# Reading an antibody interface with a DUF4268 protein

The target is a DUF4268 domain-containing protein from Verrucomicrobiota, or possibly a single domain of it. Its site combines loop and helix residues from separate stretches of the chain.

Target sequence: MKKVFPLVSERHKPARLVEQIKGEVKKYLKRERNKSLPDDHDYWGFNCRLGQESGSAKVCHEKEIGKSLDHALAEGWKAIYLEILVEPRKRRSK

The starting binder is an antibody Fv: VH: EVQLQQSGPVLVKPGASVKISCKASGYTFTNYFMHWVRQSNGKSLEWIGRIDPANGKTSYKHNFKDKASLTVDKSSSTAYMELHSLTSEDSAVYYCARNAVSYWGQGTTLTVSS VL: QAVVTQESALTTSPGETVTLTCRSSTGAVDDYLAANWVQEKPDHLFTGLIAGTDIRIPGVPARFSGSLIGDKAALTITGAQTEDEAIYFCALQLGISVVFGGGTKLTVL

Here is the predicted structure of the unmutated complex.
Amino acid sequence: MKKVFPLVSERHKPARLVEQIKGEVKKYLKRERNKSLPDDHDYWGFNCRLGQESGSAKVCHEKEIGKSLDHALAEGWKAIYLEILVEPRKRRSK
Amino acid sequence: EVQLQQSGPVLVKPGASVKISCKASGYTFTNYFMHWVRQSNGKSLEWIGRIDPANGKTSYKHNFKDKASLTVDKSSSTAYMELHSLTSEDSAVYYCARNAVSYWGQGTTLTVSS
Amino acid sequence: QAVVTQESALTTSPGETVTLTCRSSTGAVDDYLAANWVQEKPDHLFTGLIAGTDIRIPGVPARFSGSLIGDKAALTITGAQTEDEAIYFCALQLGISVVFGGGTKLTVL
């Protein structure tokens, strides 16, 4: 997913928009984790970037997206760019 | 170090217009809304409106729609508020604030006197 | 047309815990009605404290916290200090609009 989410709307309060984004992210991650894996891979991993726009987005862990959205709300960001790229991975204990 | 530096105090006659500036530094100017707020004697803070510096789109409190005009100059990272048809009731301290709560300018005192 | 109501004045002592409240005329303050807190000190010095009801703005001392208590937003100062003597404004974000309360004057004696 590569998507810009507004944090300001005439119809919805910023905190409601953040909760909607959290829900959309949770649904996306669950769907992608349940897809069939290529041979020789153990799970679906995620490469995530988050920022005010695509050019300034920084690497983050998928578990920290919710906290980063709360920070964006506190900082009063106009919008969030969120990038979540899926890749097949192998477990390290191999 | 986010800083919002406002223009100095202004004394004008009723019926005049004034333009107050707010120069932003320490962040990417176009990434945040700029809000304007005033504080009058014996009154709480009043939200006037906001501007999106990226595209110039504005939103105003309904009672300020004909009173205030918000603009920006992206090249100088400066927001402006023009106030029209001034009366003594417009005498107040005016503030720019990034997202209305986080970072505030030092204020601009406007005095409208006969 | 929302009216935001705060206590007009509160008095506390150094080391005490004090709670300021913020009520909306249009209903309960909840997780979707972001409540923000701003401190005004002498010579018109405004400092943001809390955004999004409970998120401390970076650099704000840990003794300041935001929460919901019943149908109100609350700012709690745990272990008040003499430099906390100030006026505290609540601001509610109502979509694109912002509505300020009348401010609470906190005296620390």

Residues marked VH or VL belong to the binder, and all others to the target; numbering is sequential along each chain. Every structure and binding outcome here is computed, and none is measured. In each round, a script alters the parent sequence, meaning the best design so far.

## VL Ile55Phe

Is complex formation favoured or disfavoured by VL Ile55Phe? Disfavoured, the prediction says. This CDR-L2 isoleucine rests against helical Asp70 and Ala74. The phenylalanine variant cannot be placed reliably, perhaps because a rigid ring fits poorly against the helix. Isoleucine stays.

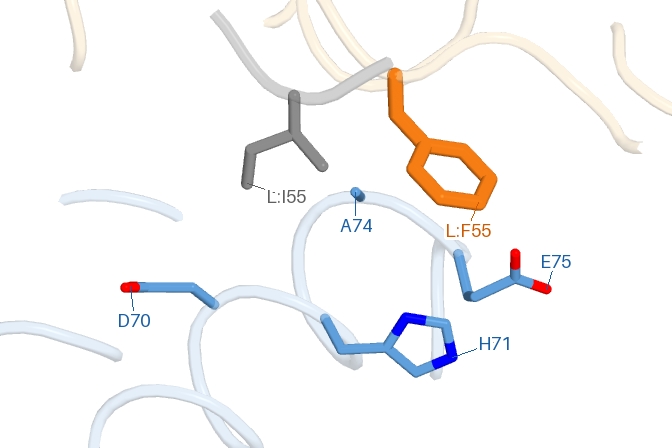
VL Ile55Phe is shown with the old side chain gray, the new one orange, and target Asp70, His71, Ala74 and Glu75 blue. The close-ups each come from a single predicted structure, whose polar contacts are dashed; the text counts only contacts that most of the models share.

## VL Tyr32Lys

What consequence does VL Tyr32Lys have for binding? Essentially none is predicted. The CDR-L1 tyrosine lies against Arg16, whereas lysine only grazes Lys13. The Arg16 contact therefore seems dispensable, but without a gain we keep the parent sequence.

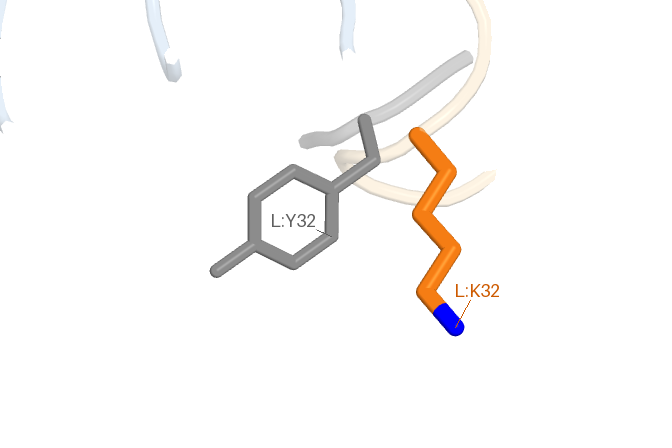
VL Tyr32Lys is shown with the old binder laid onto the new pose and no target residue near enough to draw.

## VH Tyr32Phe/Phe33Trp

If the binder carried VH Tyr32Phe/Phe33Trp, would binding get stronger? No, it is predicted to weaken greatly. In CDR-H1, VH Tyr32 hydrogen-bonds to Gln52 and Trp77 and nestles against both and Gly76, while VH Phe33 meets Val8 and Lys78. The pair removes a hydroxyl and enlarges a ring, leaving no dependable pose. Either change could be responsible, and both are dropped.

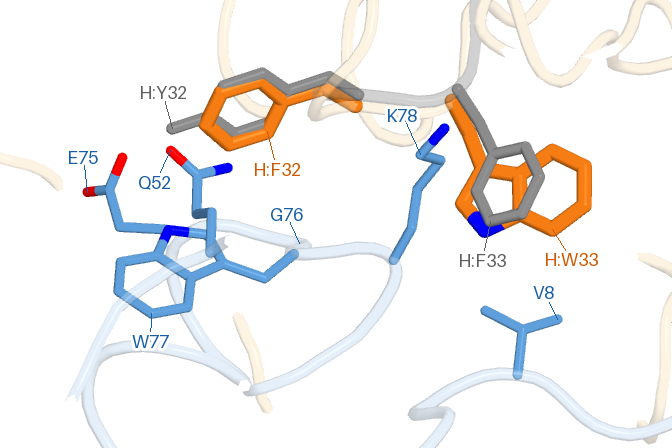
VH Tyr32Phe/Phe33Trp is laid onto the earlier pose beside target Val8, Gln52, Trp77 and Lys78.

## VL Tyr32Asp

What happens to binding if we go with VL Tyr32Asp? Nothing really; predicted binding is roughly unchanged. Like lysine, aspartate trades the Arg16 contact for a brush with Lys13, so neither charge appears useful here. Elsewhere, VH Arg98 loses its salt bridge to Glu75. The parent sequence stands.

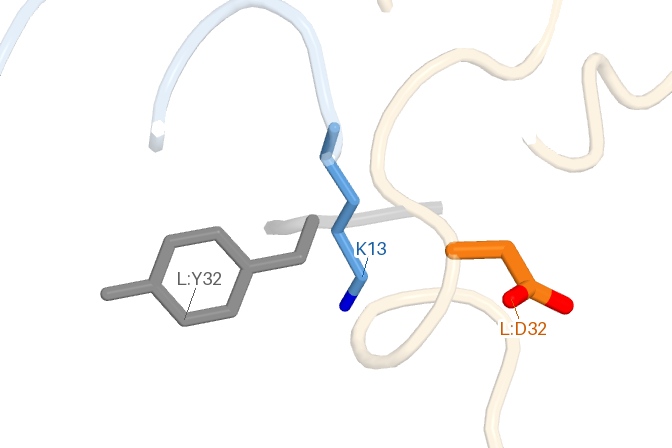
VL Tyr32Asp appears near target Lys13, with the old binder laid onto the new pose.

## VH Tyr32Leu

Does VH Tyr32Leu favour or disfavour the complex? It disfavours it in the model, and no trustworthy pose emerges. Leucine is hydrophobic but lacks the flat ring and hydroxyl that tyrosine presents to Gln52 and Trp77, which may explain the loss. We keep tyrosine.

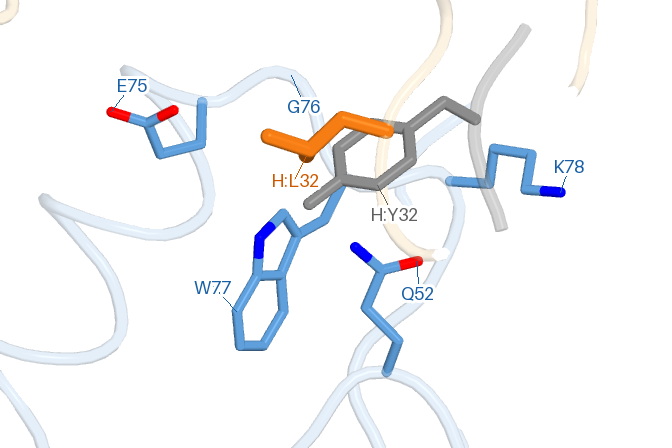
VH Tyr32Leu is shown with target Gln52 and Glu75 through Lys78.

## VH Tyr32Arg/VL Leu33Val

What does VH Tyr32Arg/VL Leu33Val do to binding? Predicted binding becomes weaker. A flexible, charged side chain replaces the ring beside Gln52 and Trp77, and valine shortens a CDR-L1 residue that only skims Lys13. The new arrangement is uncertain and the two effects cannot be separated. Neither change is kept.

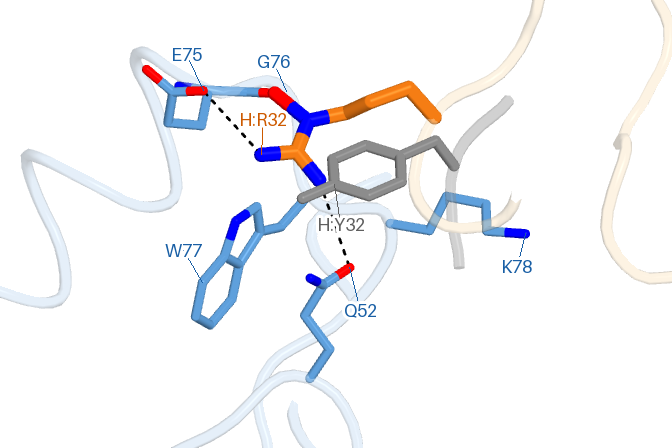
VH Tyr32Arg is shown with target Gln52 and Glu75 through Lys78.

## VH Tyr32Lys

Would VH Tyr32Lys make binding stronger? No, it is expected to become far weaker. Lysine can donate hydrogen bonds, but it probably cannot replace the broad aromatic surface against Gly76 and Trp77. No reliable pose is found, and tyrosine remains.

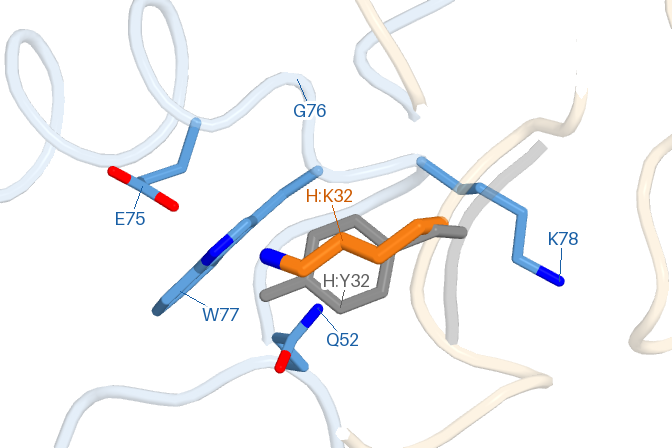
VH Tyr32Lys is laid onto the earlier pose beside target Gln52 and Glu75 through Lys78.

## VL Tyr32Phe

What happens if we choose VL Tyr32Phe? Predicted binding improves greatly. Without its hydroxyl, the ring leaves Arg16 and scarcely reaches Lys13, while neighbouring VL Leu33 gains packing against Glu10 and Arg11. Lysine and aspartate also leave Arg16, without benefit, so the gain may come from how the surrounding loop settles. This variant becomes the parent sequence.

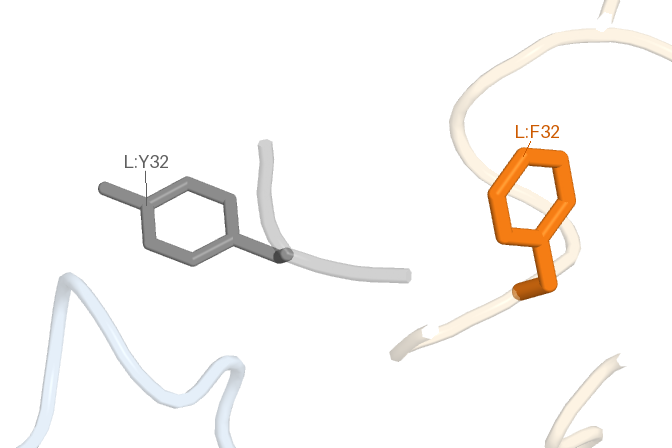
VL Tyr32Phe is shown with the old binder laid onto the new pose and no target residue within drawing range.

## VL Leu33Tyr

Is complex formation favoured or disfavoured by VL Leu33Tyr? Strongly disfavoured, by prediction. Leucine lies along Glu10, Arg11 and His12, whereas the larger tyrosine meets Pro14 instead. VH Asn31 gains a hydrogen bond to Glu53 and VH Asn99 gains packing against Gly76, but these apparently cannot offset the lost loop contacts. Leucine stays.

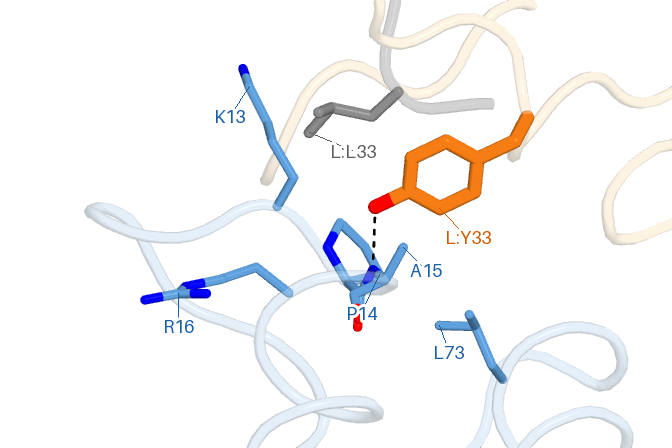
VL Leu33Tyr appears with target Lys13 through Arg16 and Leu73, the old binder laid onto the new pose.

## VH Asn99His/VL Ile96Tyr

What consequence does VH Asn99His/VL Ile96Tyr have? Modelled binding becomes stronger. In CDR-H3, asparagine's hydrogen bond to the Gly76 backbone gives way to histidine packing against Val8 and Gly76. In CDR-L3, tyrosine keeps isoleucine's Glu10 contact and also reaches Val8.

The pose shifts, bringing VL Ala51 against Ala74 and VL Gln93 against Pro14, while VL Leu33 leaves Glu10 and Arg11. Covering hydrophobic Val8 with rings plausibly helps, though neither change can be credited alone. Both are carried forward.

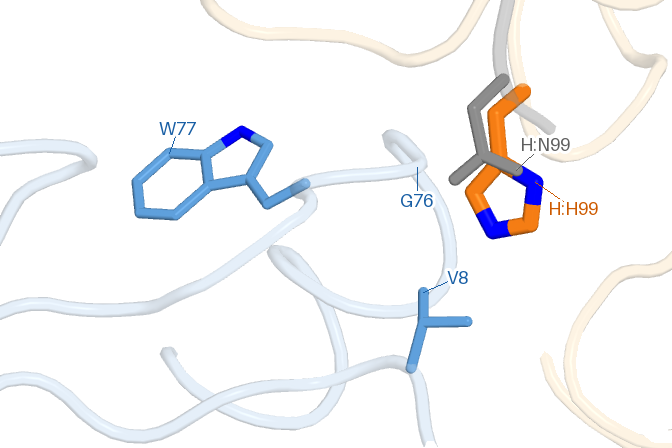
VH Asn99His is shown with target Val8, Gly76 and Trp77.

## VL Pro58Ile/Gly95Trp

If the binder carried VL Pro58Ile/Gly95Trp, would it bind more tightly? No, predicted binding weakens sharply. The CDR-L2 proline hardly meets Glu75, and the CDR-L3 glycine only skirts Val8, Ser9 and Glu10. Both residue types influence backbone shape, so loop distortion or crowding is possible, but there is no reliable pose to tell us. Both changes are discarded.

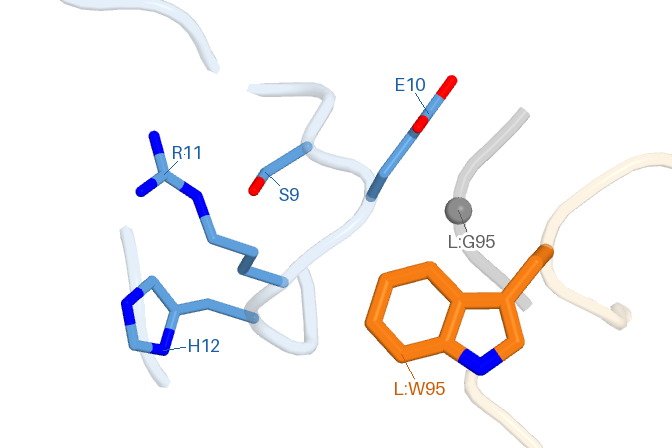
VL Gly95Trp is shown with target Ser9, Glu10, Arg11 and His12.

## VH His99Met

What happens to binding with VH His99Met? It gets much weaker in the prediction, and the binder's placement becomes uncertain. Histidine sits against Val8 and Gly76. Methionine offers neither its ring nor the hydrogen-bond donor of the earlier asparagine, suggesting that hydrophobicity alone is insufficient. Histidine stays.

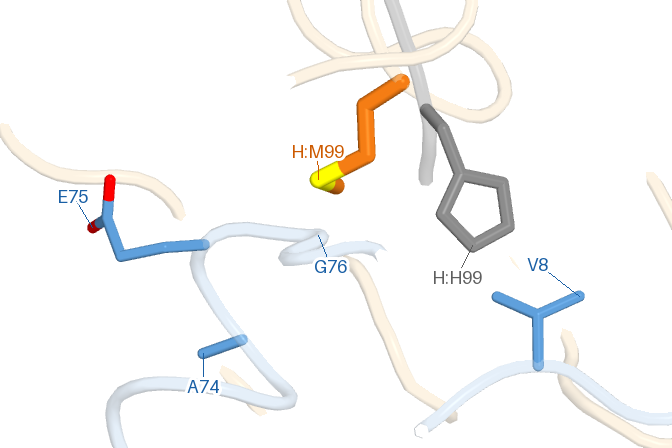
VH His99Met is shown with target Val8, Ala74, Glu75 and Gly76.

## VH Ala54Glu/VL Leu33Gln

Is the complex favoured or disfavoured by VH Ala54Glu/VL Leu33Gln? Heavily disfavoured, as computed. The CDR-H2 alanine lightly touches Lys78, as the leucine now does Lys13. Glutamate near lysine looks attractive, yet no convincing pose results. Stripping water from the new polar groups might be costly, but these slight contacts do not explain the loss. Neither change is retained.

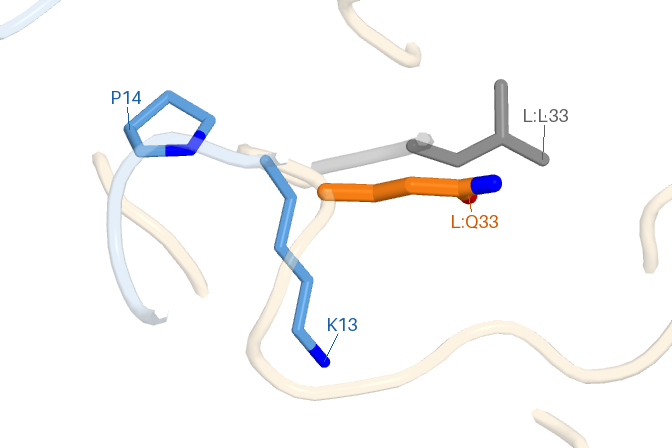
VL Leu33Gln is laid onto the earlier pose beside target Lys13 and Pro14.

## VL Gly95Asp

How does VL Gly95Asp affect binding? It is predicted to become far weaker, with no dependable pose. Aspartate adds bulk and negative charge where glycine passes Val8, Ser9 and acidic Glu10. Repulsion, crowding or backbone strain could each contribute. We keep glycine.

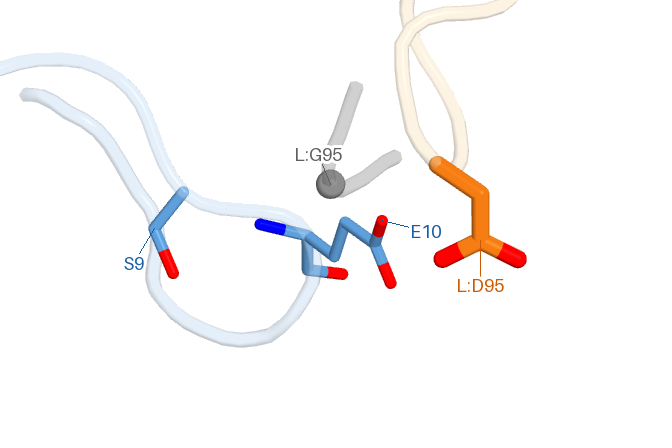
VL Gly95Asp is shown with target Ser9 and Glu10.

## VH Tyr32Trp

Would binding get stronger with VH Tyr32Trp? No, the model has it weakening greatly. Tryptophan still lies against Gln52, Gly76 and Trp77, but exchanges the Gln52 hydrogen bond for one to the Glu75 backbone. Meanwhile, VL Ala51 loses Ala74 and VL Gln93 loses Pro14. The larger ring may fit locally at the expense of the other chain, and tyrosine stays.

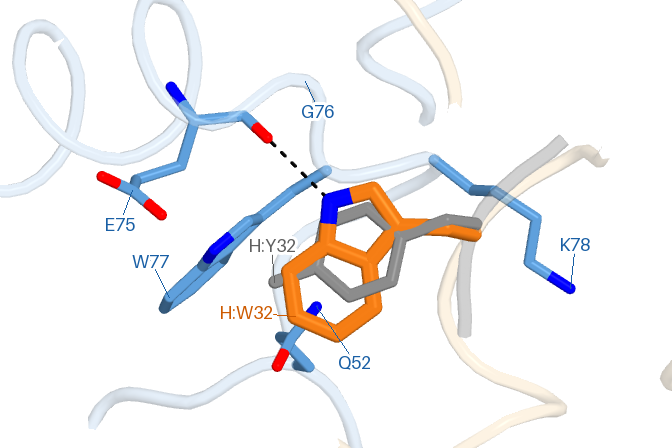
VH Tyr32Trp is shown with target Gln52 and Glu75 through Lys78.

## VL Phe32Gly

What happens if we go with VL Phe32Gly? Predicted binding improves. Phenylalanine merely brushes Lys13, whereas glycine forms a backbone-to-backbone hydrogen bond with Ala15. Next door, VL Asp31 gains a backbone hydrogen bond and a salt bridge with Lys13. Removing the side chain probably lets the loop approach more closely. The change is kept.

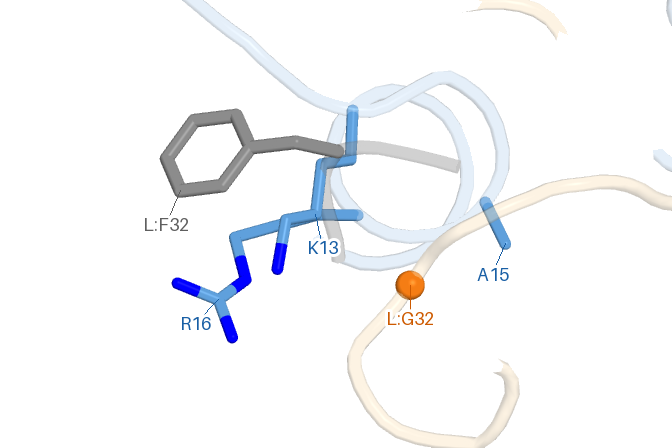
VL Phe32Gly appears with target Lys13, Ala15 and Arg16, the old binder laid onto the new pose.

## What the target wants from a binder

The best design overall carries VH Asn99His and VL Tyr32Gly/Ile96Tyr. It is predicted to bind far better than the starting Fv, with a confidently modelled interface.

Final sequence: VH: EVQLQQSGPVLVKPGASVKISCKASGYTFTNYFMHWVRQSNGKSLEWIGRIDPANGKTSYKHNFKDKASLTVDKSSSTAYMELHSLTSEDSAVYYCARHAVSYWGQGTTLTVSS VL: QAVVTQESALTTSPGETVTLTCRSSTGAVDDGLAANWVQEKPDHLFTGLIAGTDIRIPGVPARFSGSLIGDKAALTITGAQTEDEAIYFCALQLGYSVVFGGGTKLTVL

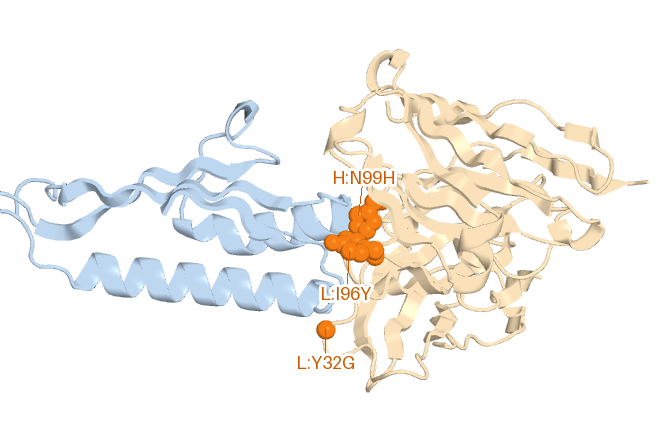
The whole final complex shows the target in pale blue and the binder in pale orange, with side chains that differ from the start as orange spheres.

The predictions favour tyrosine at VH position 32, its ring against Gly76 and Trp77 and a hydrogen bond reaching Gln52. They also favour rings around Val8, supplied by VH Phe33, VH His99 and VL Tyr96. Salt bridges join VH Asp52 to Lys78, VH Arg98 to Glu75, and VL Asp31 to Lys13 and Arg16, although no round changes those binder residues to test them.

Elsewhere, modest size appears preferable: glycine at VL position 32 for backbone contact with Ala15, glycine at VL position 95 beside Glu10, leucine at VL position 33 near Lys13, and isoleucine at VL position 55 against His71 and Ala74. The predictions argue against replacing VH Tyr32, putting methionine at VH position 99, adding an acid at VL position 95, or introducing aromatic bulk at VL positions 33 and 55.